# Designing a minibinder against THEM4

The target was the acyl-coenzyme A thioesterase THEM4 from Psychrobacillus.

Target sequence: MNELQYLLNQVTENASEEEITLVKDLLTSIQIKQQNATTTTYLNAVLQMDIQFEHDTCIVTFPITPLSYNTFDKPHGGIIATIMDNAMGYLVNKDLQPEGKGAVTTNMNIHYVKAATEKSLIATSSYLHKGRQTLVLECTVTQPDGKRIAHATGSFFVISPPNSSK

Starting minibinder: SEITLEELAAQVKDTTDAHYLRALLRRAGLRGVLPEVKEIMRRFLSGEASLEEVEEVFREHLSPDLFEEFMPFAERLQEKREQ

Every structure and outcome here was computed, with no affinity measurement behind it.

## R31F

The first candidate carried R31F, and its predicted affinity fell relative to the incumbent, our starting design. R31, in the binder's helix 2, had formed a salt bridge with the target's D25. Phenylalanine has no charge to offer and only grazed that aspartate. Binder R22 also lost its salt bridge to target D50. We kept arginine.

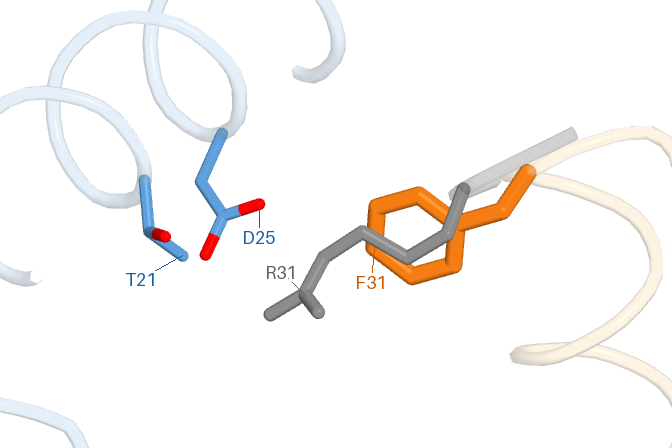
R31F near target T21 and D25, with the old side chain gray, the new one orange and target residues blue. Throughout, dashed lines are the polar contacts of just the one model drawn; the discussion ignores those that don't recur across predictions.

## E68Y + E69R

When E68Y + E69R was introduced, predicted binding declined sharply. Both glutamates sat in binder helix 5, where E68 paired with target K119 and E69 hydrogen-bonded to target S120. The candidate could not be placed reliably. Removing both negative charges and adding a positive one beside a lysine may explain that, though neither replacement could be blamed alone.

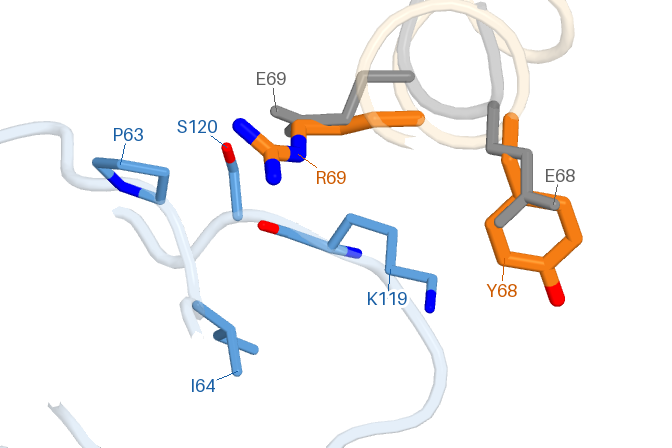
E68Y + E69R laid onto the earlier pose, near target K119 and S120.

## R31W

In the R31W candidate, modelled recognition of the target was poorer than in the incumbent. Tryptophan, like phenylalanine, gave up the salt bridge and scarcely reached target D25. With both aromatics faring worse, the likely lesson was that this position needed charge more than bulk.

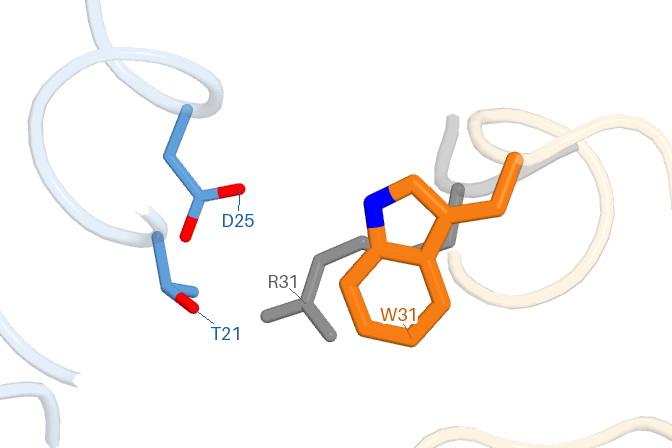
R31W near target T21 and D25.

## R27L

According to the structural model, R27L greatly decreased binding. R27, in binder helix 2, had rested against target P63 and hydrogen-bonded to S120. With leucine, no dependable complex emerged. A shorter, branched hydrocarbon presumably could not supply arginine's reach and polar tip.

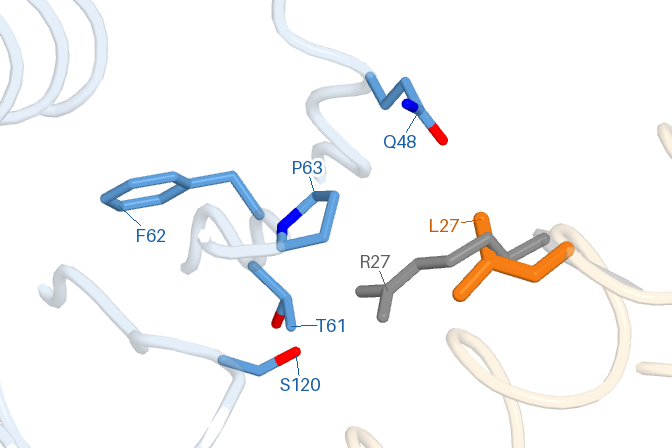
R27L laid onto the earlier pose, near target P63 and S120.

## E69A

With E69A on the binder, predicted affinity decreased. The glutamate had lain against target K119 and hydrogen-bonded to S120, including its backbone. Alanine's methyl group made only a glancing contact with S120, and binder R27 lost its bond to that serine too. New contacts between binder H19 and target E54 apparently did not compensate.

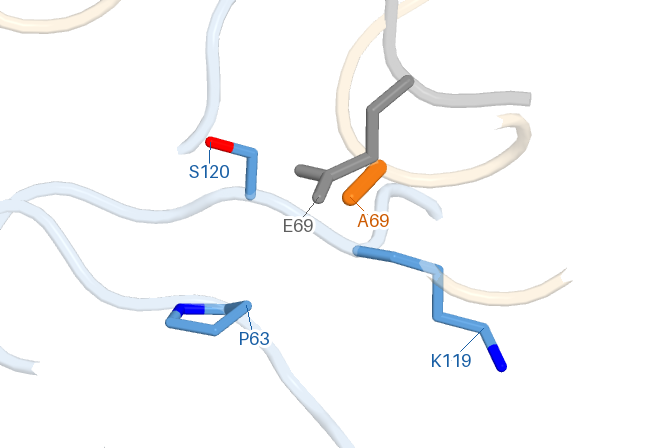
E69A near target P63, K119 and S120.

## A23N

When A23N went into the incumbent, predicted binding dropped steeply. A23, in binder helix 2, had nestled against D50 and T61 on the target's strands. The asparagine candidate had no trustworthy placement. Perhaps a polar amide was costly to bury there without suitable hydrogen-bond partners.

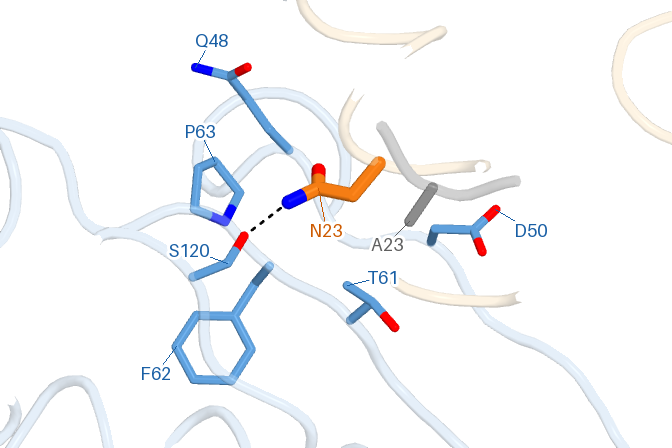
A23N near target D50, T61 and P63.

## H19D

For H19D, computed recognition was far poorer than the incumbent's. H19, in binder helix 2, had hydrogen-bonded to target Q52, including through the backbone, and lain against Q52 and I59. The model could not settle on a binding arrangement. Aspartate removed the ring and brought negative charge near target E54, and either could have hurt.

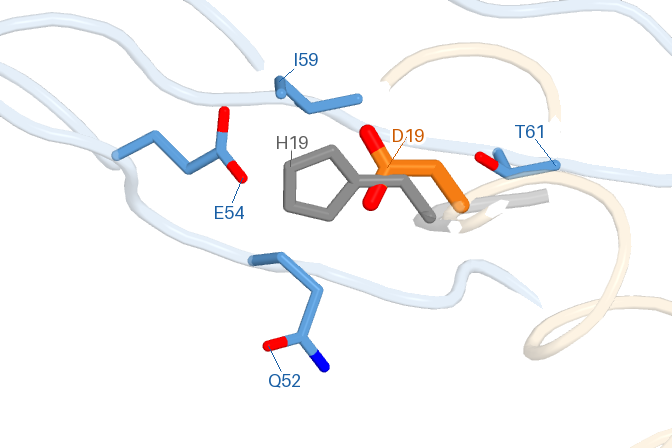
H19D near target Q52, E54 and I59.

## R27M

The model indicated that R27M greatly weakened binding. Methionine is flexible and unbranched, yet it too left the complex unresolved. Branching was therefore unlikely to be leucine's whole problem. Both replacements lacked arginine's charge and full length beside target P63 and S120.

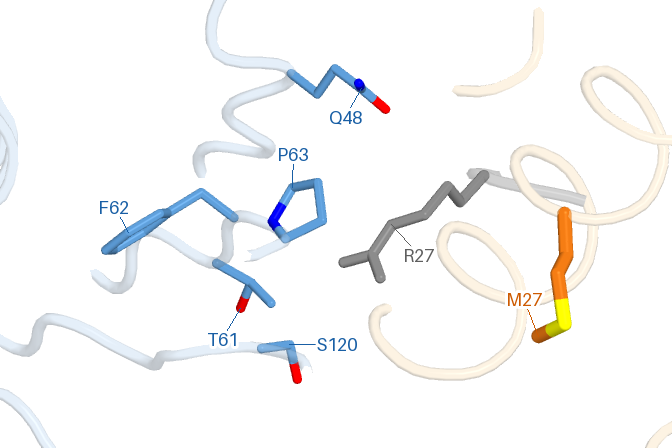
R27M laid onto the earlier pose, near target P63 and S120.

## Y20I

With Y20I on the binder, expected affinity was lower than the incumbent's. The tyrosine, in helix 2, had spread across target T61, S120 and P144. Isoleucine kept P144 and found I122, but left T61 and S120, while binder H19 and R27 each lost hydrogen bonding. A broad ring seemed to cover this surface better than a compact side chain.

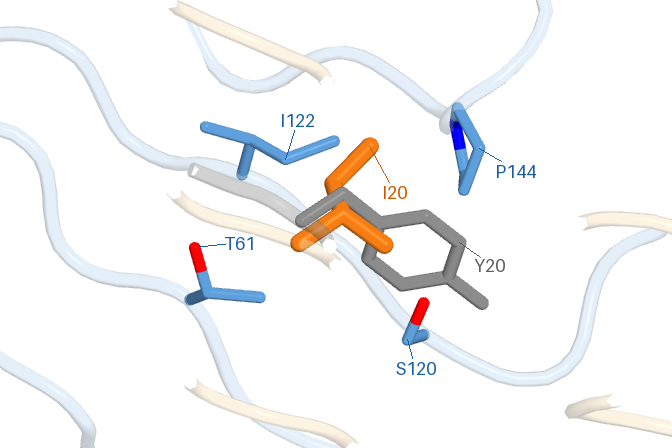
Y20I near target T61, S120, I122 and P144.

## E68P

When E68P was introduced, predicted binding held roughly steady. Proline gave up the salt bridge and merely brushed target K119, and binder E69 lost its bond to the backbone of target S120. The E68 bridge therefore looked dispensable, which cast some suspicion on E69R in the earlier pair. Without a gain, the incumbent stayed.

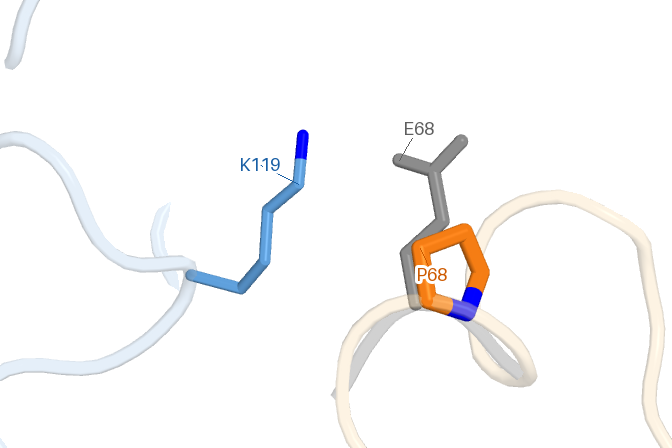
E68P near target K119.

## A23F + L25F

In the A23F + L25F candidate, predicted recognition was poorer than in the incumbent. Binder F23 retained target D50 and T61 and added F62, P63 and S120, while position 25, also in helix 2, made no lasting target contact either way. However, binder R22 lost its bridge to D50, and R27 traded its bond to S120 for one to Q48. The ring may have displaced its neighbours, although an effect of L25F could not be excluded.

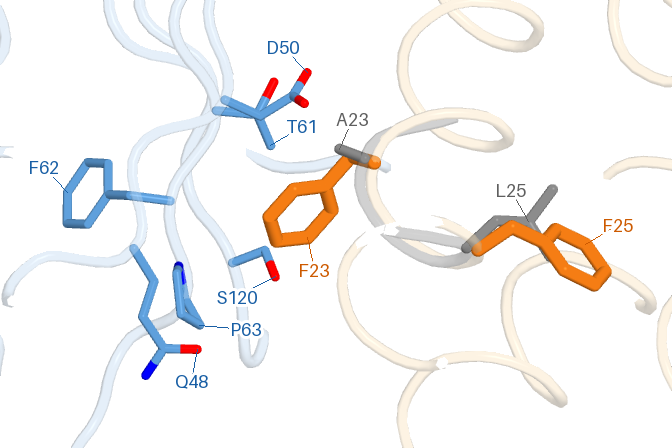
A23F + L25F near target D50, T61, F62, P63 and S120.

## H19Y + E69T

According to the model, H19Y + E69T decreased binding drastically. The pair altered both the binder histidine that held target Q52 and the glutamate that held target S120, and no credible complex resulted. Tyrosine may have been too large, or threonine too short, but their effects could not be separated.

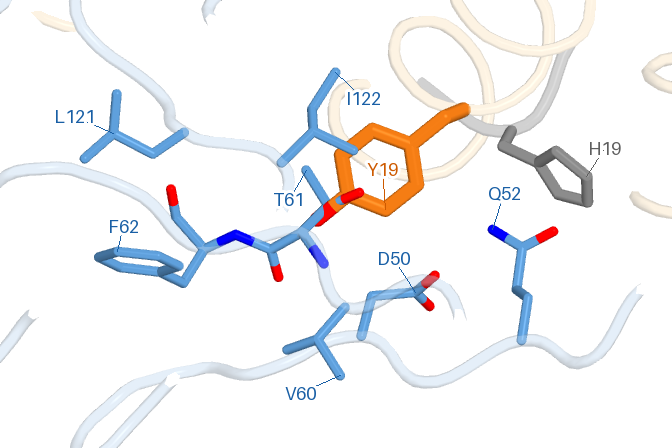
H19Y laid onto the earlier pose, near target D50, Q52 and T61.

## T16L + P72M

With T16L + P72M on the binder, predicted affinity increased. In helix 2, T16 had hardly reached target I122, whereas leucine settled against it. In helix 5, P72 had made no persistent contact, whereas methionine lay against target E118 and P144. Longer nonpolar side chains plausibly buried more surface, though neither was tested alone.

Binder H19 also gained a hydrogen bond to target E54. The improvement came despite losing the R27 bond to S120, the E68 bridge to K119 and the Y20 contact with T61, so arginine's value at binder position 27 probably went beyond that bond. This candidate became the incumbent.

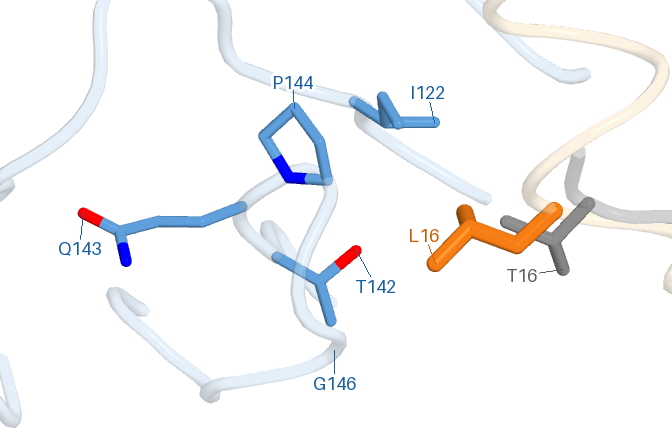
T16L near target I122, T142 and P144.

## A23L + D65E

When A23L + D65E was added to the new incumbent, predicted binding declined severely. Binder A23 had fitted closely against target D50 and T61, while D65, in helix 5, had only skimmed target T21. The candidate's position on the target was too uncertain to interpret. Crowding by leucine was plausible, but even phenylalanine had found a pose there, and D65E was never isolated. We carried neither forward.

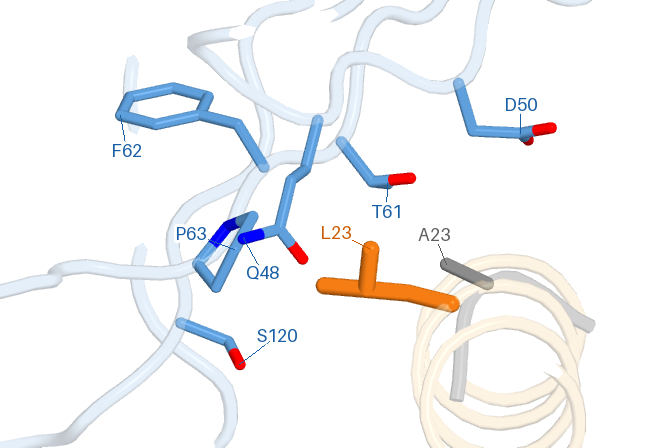
A23L near target D50, T61 and P63.

## L30R

In the L30R candidate, modelled recognition improved over the incumbent. L30, in binder helix 2, had touched target I32. Arginine preserved that contact, added Q48, and hydrogen-bonded to S29 and the backbone of A45. Its hydrocarbon stem apparently did leucine's job while its tip reached polar partners. We kept this replacement.

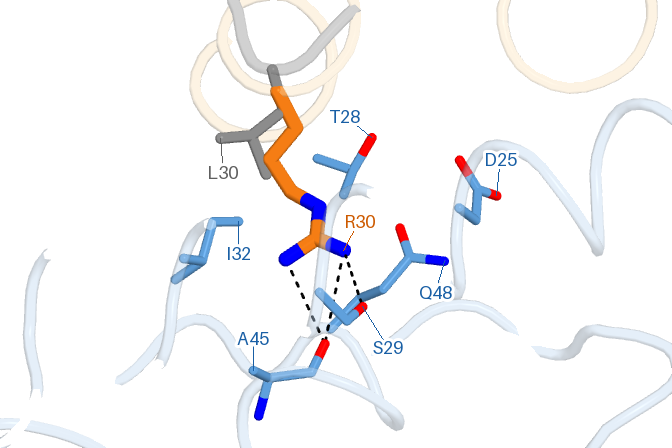
L30R near target S29, I32, A45 and Q48.

## The resulting design

The best design overall carried T16L + L30R + P72M. It was predicted to bind far better than the start, with a confidently modelled interface.

Final minibinder: SEITLEELAAQVKDTLDAHYLRALLRRAGRRGVLPEVKEIMRRFLSGEASLEEVEEVFREHLSPDLFEEFMMFAERLQEKREQ

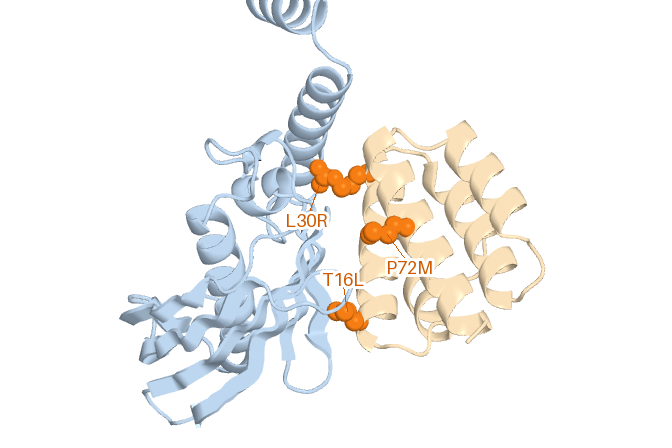
The final complex, with the target pale blue, the binder pale orange and side chains that differ from the start as orange spheres.

## What this target wants from a binder

The predictions favored an interface carried mainly by binder helix 2. Against the target's strands, that meant histidine at 19 for Q52, E54 and I59, a broad aromatic at 20 for S120 and P144, and alanine at 23 for D50 and T61. Arginine was preferred at binder position 27 beside target P63, at 30 between S29, I32, A45 and Q48, and at 31 opposite D25. Binder R22 and R26 paired with target D50, and R76 with E118, though none was itself replaced.

In helix 5, the predictions favored glutamate at 69 for target K119 and S120, while position 68 tolerated proline. Leucine at binder position 16 and methionine at 72 were favored as a pair, covering target I122, E118 and P144.

The models argued against nonpolar replacements for binder R27 or R31, aspartate at 19, isoleucine at 20 and trimming E69. Every candidate that enlarged A23 also fared worse, although only asparagine was tested alone. The predicted gains came from extending side chains at lightly engaged positions while leaving the central residues in place.